Scientist: The target is the phage tail assembly chaperone protein, TAC, from Bacillaceae.

Target sequence: MQIILKEKNQDGERQEKIYTTGHVSGFYFRKVNEFDETIDYSDIDVEQMDTLVGFVCDVFDNQFDTNQFYDGIPSHEVISSITDVFVYVRTGKTPKELDKEKQEAEEGNETGKQ

Starting minibinder: NSANLEFPPLFSLIVLFLPWLLRKGRRAGKSLEEVIEEVVDIVLSKYYGTDDPEDVDYAREVARFAYEVLQ

Structure prediction before any mutation:
């Protein structure tokens, strides 16, 4: 799984940097289940947001920290970036990969009745 | 599919809410169908601003798929 951060260079210009997950430990699956019991996703406060962003950093082996994430991610993509990581941790697949699998299953087995 | 409800972002938002609402719904005695309606309602109202029946029907389909994937 990859995340793109728009990082400032020495001249203050934004450059894209791509980070990739390595091995995603089963401890992250456990942690996502813990969040499901403790966080009200309809009303996330700043402390909870920092916790979720810290989790994203952990999944990426801390190749970036929370300040780098908040600075580098577009503001409108913060929630979607976190949720894409959750999907990956739960399934081993990105939302795009799951969409492709769903479409291929429907095309290869169009009867739907079986 | 609705052109405004692309699967990847819709699925991600549903996966964010669905496990949390399933746990709360089980404690409250809600059926799976009641929880799915709640997830769909929250996601479509909060992130899409739609109650169009076609969008609702699609979001239910995505939510059922998400449930099966998360088993």

Colleague: All the structures and binding outcomes here are computed predictions, not measurements.

Scientist: In binder helix 1, P19 rests against target R90. Does the P19K variant hold on to the target more tightly?

Colleague: Seemingly not; its predicted grip stays similar, so we keep the starting design. Lysine also lies against R90, suggesting that this contact doesn't require proline's ring.

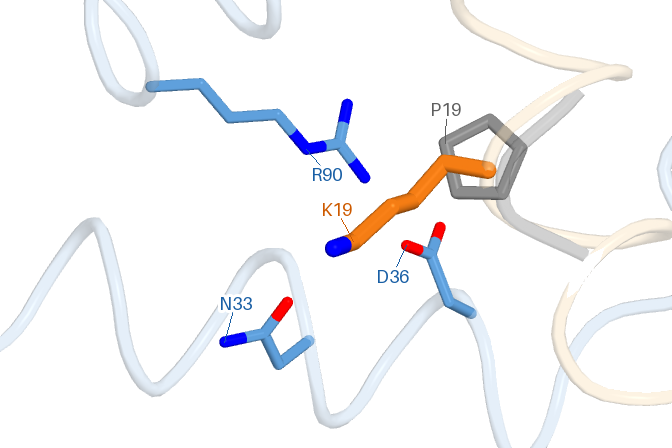
P19K, with the old side chain gray, the new one orange, and target N33, D36 and R90 blue. Each close-up shows one of several predicted models, with close polar atoms joined by dashes; the description keeps to bonds found in a majority of the models.

Scientist: S12, in the same helix, touches target T83 and hydrogen-bonds to D84. How does predicted affinity change with S12N?

Colleague: It holds steady, and the edit isn't kept. Asparagine touches target S80 and T83 but gives up the D84 bond, perhaps an even trade.

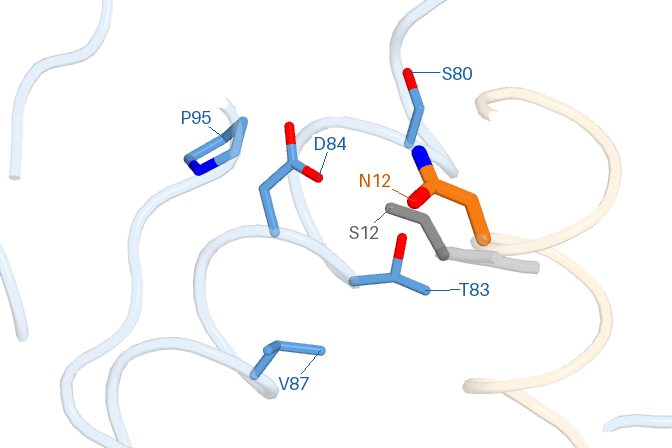
S12N with target S80, T83 and D84.

Scientist: R23 in helix 1 hydrogen-bonds to target N33 and forms a salt bridge with E37. Sum up what R23Q does to binding.

Colleague: Reduced binding is predicted. The variant has no reliable placement on the target, but neutral glutamine cannot form a salt bridge, so the missing charge is a likely cause.

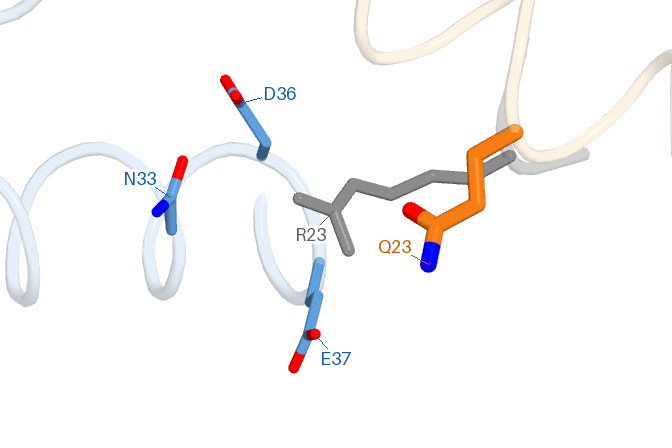
R23Q with target N33, D36 and E37.

Scientist: L16 in helix 1 nestles against target Y41, T83 and F86. Would you expect L16Y to bind less well than the running best?

Colleague: Yes, weaker binding is anticipated. The modelled complex is too uncertain to show new contacts. Possibly tyrosine's hydroxyl is costly to bury among these largely nonpolar neighbours.

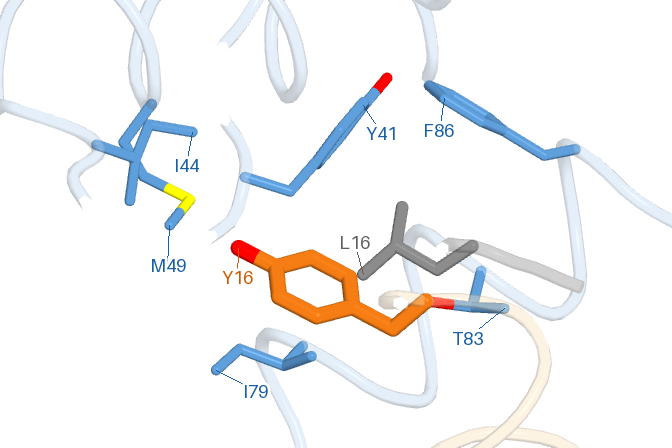
L16Y with target Y41, T83 and F86.

Scientist: Next door, binder F17 leans on target Y41 and S42. Would swapping the running best for F17Y improve our hit?

Colleague: Yes, a predicted improvement, and it becomes the running best. Tyrosine keeps both contacts and hydrogen-bonds to the backbone of target Y41, while binder V69 picks up target T91. The hydroxyl probably helps because this target loop offers it a partner.

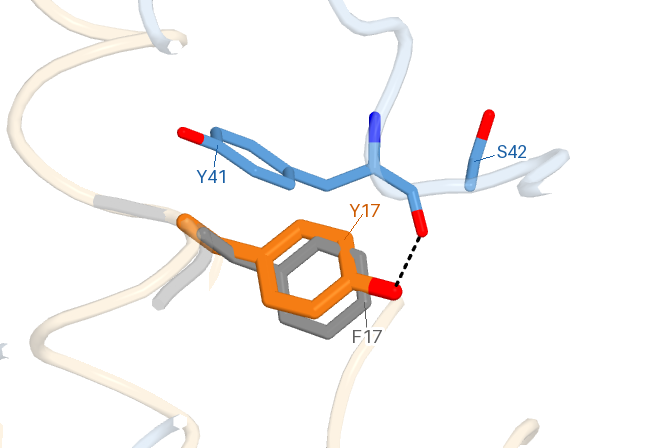
F17Y with target Y41 and S42.

Scientist: Back to binder P19, against target R90. Gain, loss or no change from P19D?

Colleague: A large predicted loss, with no trustworthy bound structure. One might expect aspartate to pair with R90, but target D36 is also nearby. Since lysine is tolerated, repulsion from that acidic surface is a plausible explanation.

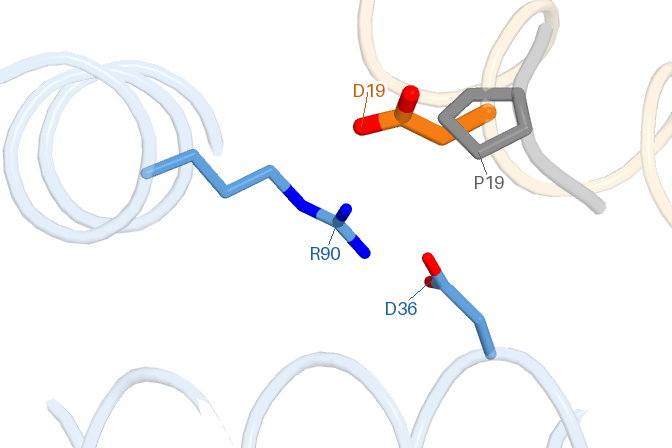
P19D with target D36 and R90.

Scientist: Y47, in binder helix 2, only grazes target Y41. Does the Y47F variant grip more tightly?

Colleague: Seemingly not; its modelled grip loosens. Phenylalanine settles against target I79, and binder Y17 loses touch with target S42. Removing the hydroxyl may shift the packing around that loop.

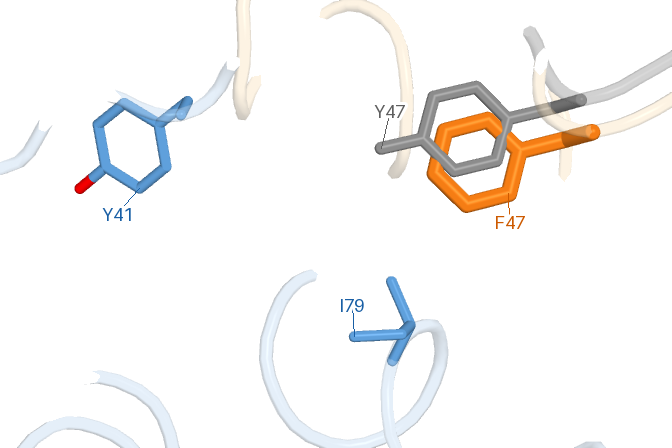
Y47F with target Y41 and I79.

Scientist: E61 in binder helix 3 forms a salt bridge with target K102 but sits near the like-charged E106. Describe the change in affinity from E61R.

Colleague: Predicted affinity falls sharply. Arginine finds no lasting contact with the target, even with E106. Reversing the charge probably turns a useful attraction to K102 into repulsion.

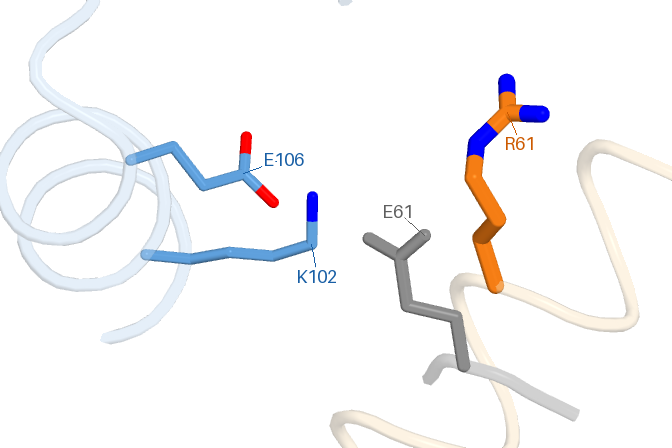
E61R with target K102 and E106.

Scientist: F65, also in helix 3, lies against target K102. What is the consequence of F65S for binding?

Colleague: Greatly reduced binding is predicted, and no dependable pose emerges. A phenyl ring can cover the hydrocarbon stretch of a lysine, which small, polar serine presumably cannot.

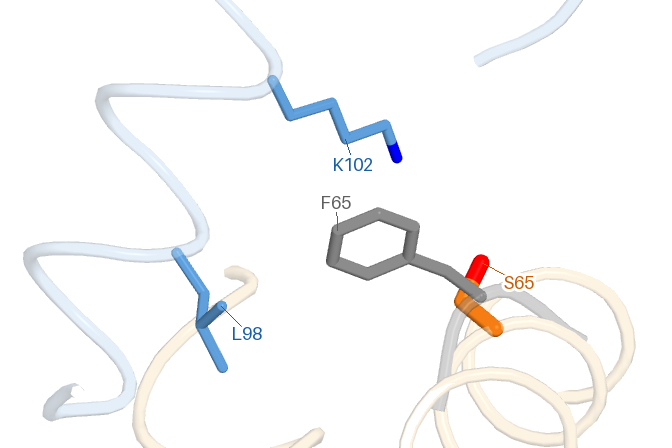
F65S with target L98 and K102.

Scientist: W20 in helix 1 covers target D40 and Y41. Would you anticipate weaker binding from W20K than from the running best?

Colleague: Yes, weaker binding is expected. Lysine touches target D36 and hydrogen-bonds to the backbone of I39. Although its charge suits this acidic region, that apparently doesn't replace tryptophan's broad contact with the loop.

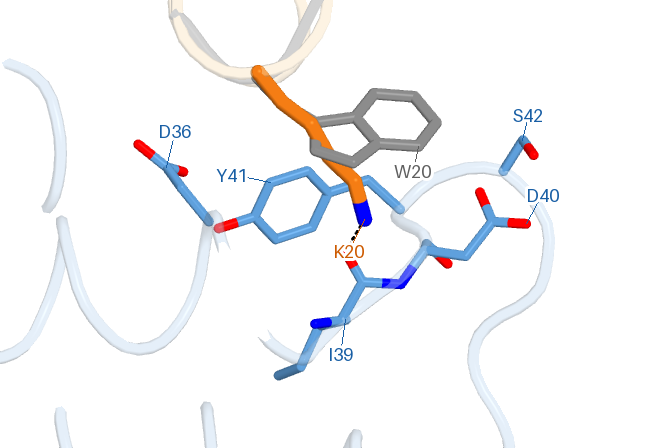
W20K with target D36, I39, D40 and Y41.

Scientist: F7, early in helix 1, sits against target L98, D99 and K102. Would switching to F7A improve our hit?

Colleague: No, it's a major predicted setback. The binder's placement becomes uncertain. Alanine's methyl group is probably too small to span the stretch of target helix that the ring covers.

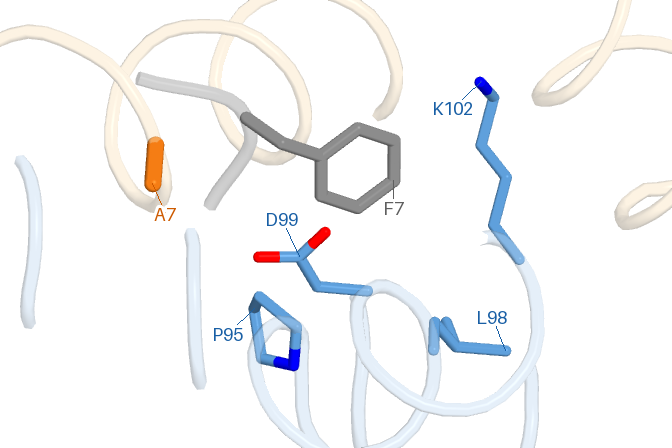
F7A, laid onto the earlier design's pose, with target P95, L98, D99 and K102.

Scientist: Its neighbour, binder P8, touches target P95 and D99. Gain, loss or no change from P8L?

Colleague: A heavy predicted loss, without a pose firm enough to read contacts from. Proline may shape the start of the binder helix, or fit where the longer leucine cannot.

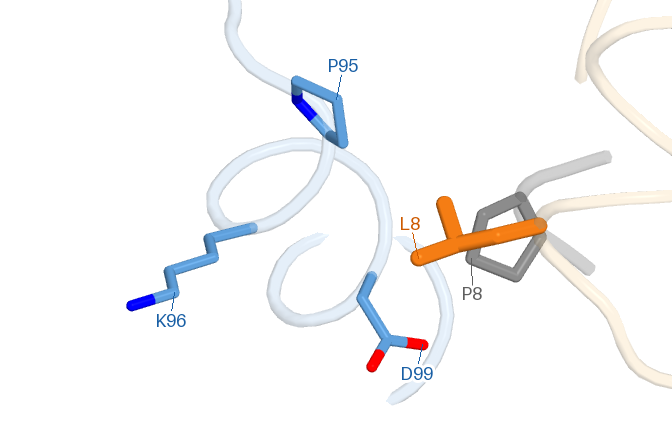
P8L with target P95, K96 and D99.

Scientist: F11 in helix 1 presses on target V87 and L98. Does the F11V variant hold on more tightly?

Colleague: Seemingly yes, far more tightly in the prediction, so it becomes the running best, carrying Y17 along. Valine touches target P95 instead. A smaller side chain may let the surfaces fit together better, though the contacts alone don't explain so large a gain.

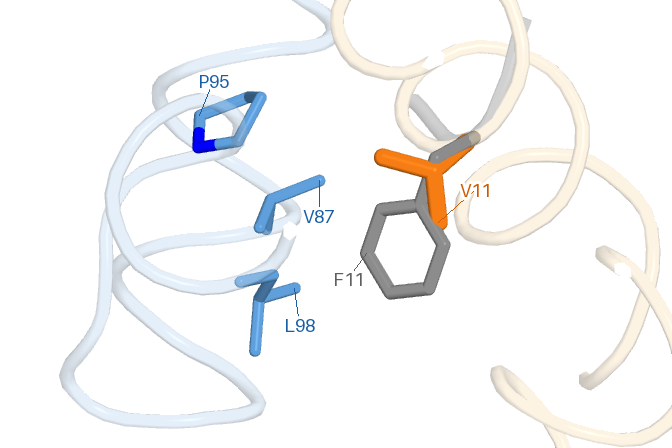
F11V with target V87, P95 and L98.

Scientist: Binder F7 still meets target L98, D99 and K102. What happens to predicted affinity with F7Q?

Colleague: It falls steeply. Glutamine makes no stable target contact. Binder P8 moves from target P95 and D99 to S80 and T83, binder V11 leaves target P95, and binder V62 meets target K102. That rearrangement suggests the ring helps hold the binder in register.

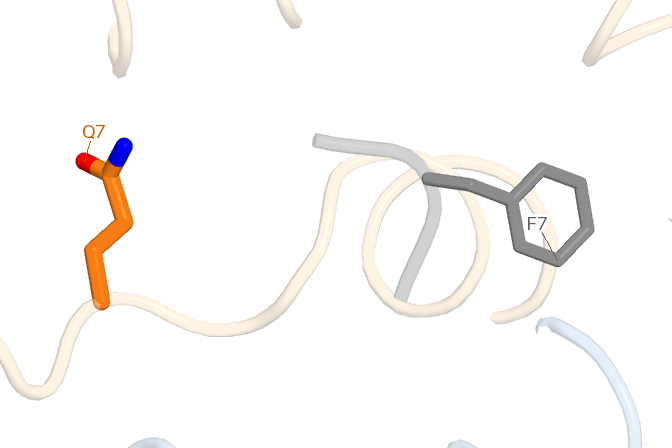
F7Q, with the old binder laid onto the new pose and no target residue close enough to draw.

Scientist: Binder R23 now forms salt bridges with target D36 and E37, besides its hydrogen bond to N33. Summarise the effect of R23N.

Colleague: Much reduced binding is predicted. Asparagine only brushes target E37, and binder P8 loses target D99. As with glutamine, a shorter, neutral side chain seems a poor match for this acidic patch.

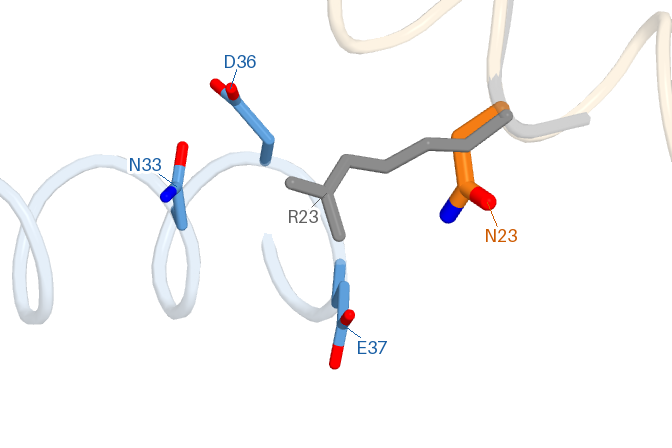
R23N with target N33, D36 and E37.

Scientist: A turn along helix 1, R27 hardly reaches target E37. Would you expect R27H to bind less well than the running best?

Colleague: Yes, far weaker binding is anticipated. Histidine has no persistent target contact. Losing such a faint touch hardly explains the drop, but arginine's charge may attract the acidic patch at a distance, whereas histidine is mostly neutral.

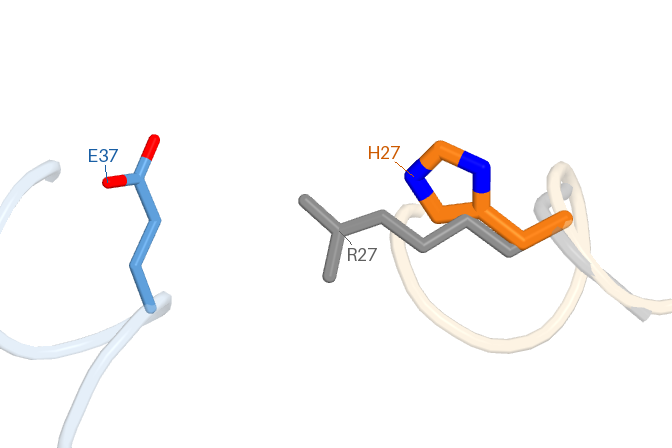
R27H with target E37.

Scientist: F7L puts leucine in place of the binder ring lying on target L98, D99 and K102. Would that swap improve our hit?

Colleague: No, a severe setback is predicted. Leucine just skims target D99, although binder F65 gains target E101. Being hydrophobic seems insufficient here; alanine, glutamine and leucine all lack phenylalanine's broad, flat face.

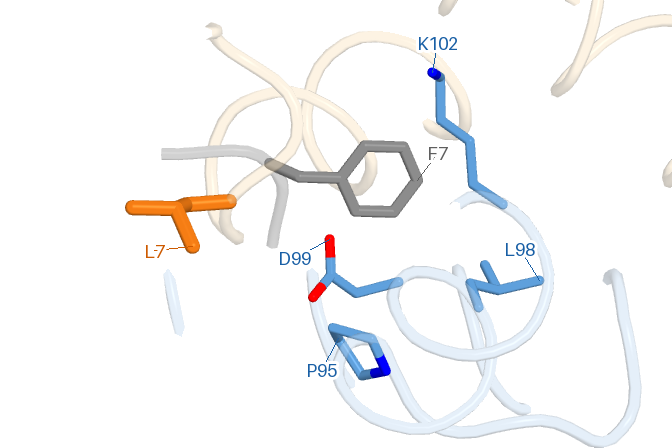
F7L with target P95, L98, D99 and K102.

Scientist: V69 in binder helix 3 touches target T91 and L98. Gain, loss or no change from V69Y?

Colleague: A predicted loss. Tyrosine keeps both contacts, adds target K93 and hydrogen-bonds to E101, so the contacts don't account for it. Accommodating the larger ring may cost more than they return.

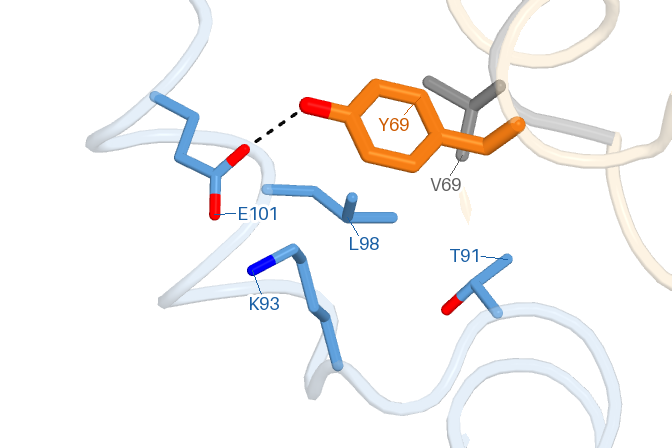
V69Y with target T91, K93, L98 and E101.

Scientist: Return to binder L16, against target Y41, T83 and F86. Does the L16F variant grip more tightly?

Colleague: Seemingly yes; its predicted grip is much tighter, and it becomes the running best. Phenylalanine keeps those partners, and its backbone hydrogen-bonds to target R90. Binder V11 gains target L98 and binder V15 gains R90, while binder Y17 and K46 lose target S42. The ring probably fills this aromatic pocket better. That points to the hydroxyl as tyrosine's problem, though L16Y belongs to an earlier background.

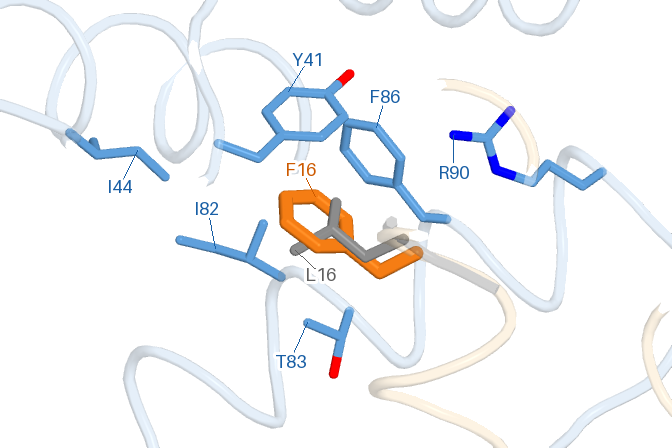
L16F with target Y41, T83, F86 and R90.

Scientist: Which design is best overall?

Colleague: The one carrying F17Y, F11V and L16F. It is predicted to bind far better than the start, with a confidently modelled interface.

Final sequence: NSANLEFPPLVSLIVFYLPWLLRKGRRAGKSLEEVIEEVVDIVLSKYYGTDDPEDVDYAREVARFAYEVLQ

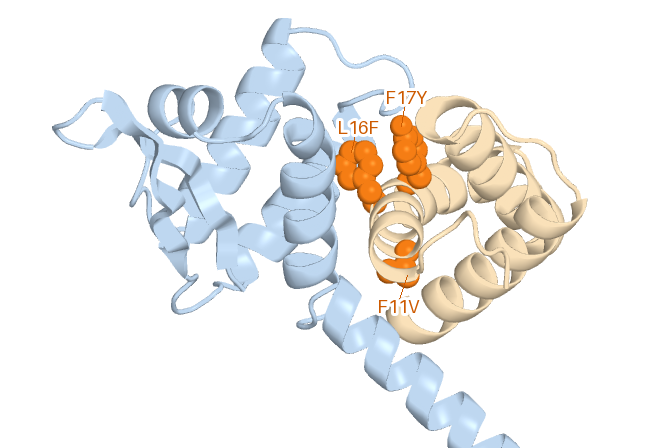
The whole final complex, with the target pale blue, the binder pale orange and side chains that differ from the start as orange spheres.

Scientist: So what does this target want from a binder?

Colleague: The predictions favor an interface carried by binder helix 1, with aromatic rings in particular places: F7 on target L98, D99 and K102; F16 among target Y41, T83 and F86; and Y17 and W20 on the loop around target Y41. They favor compact side chains near target P95, namely binder P8 and V11, and long, positive ones, binder R23 and R27, facing target E37. Helix 3 supports this with acidic E61 and aromatic F65 on target K102, and a small valine at 69. Helix 2 does better with tyrosine than phenylalanine at 47.

Binder positions 12 and 19 allow some variation, but the predictions argue against aspartate at 19. They also discourage removing the rings at 7, 20 or 65, neutralising 23 or 27, reversing the charge at 61, and placing bulkier side chains at 8, 11 or 69. An added hydroxyl is favored at 17, where the target backbone offers a partner, but not in the largely nonpolar pocket around 16.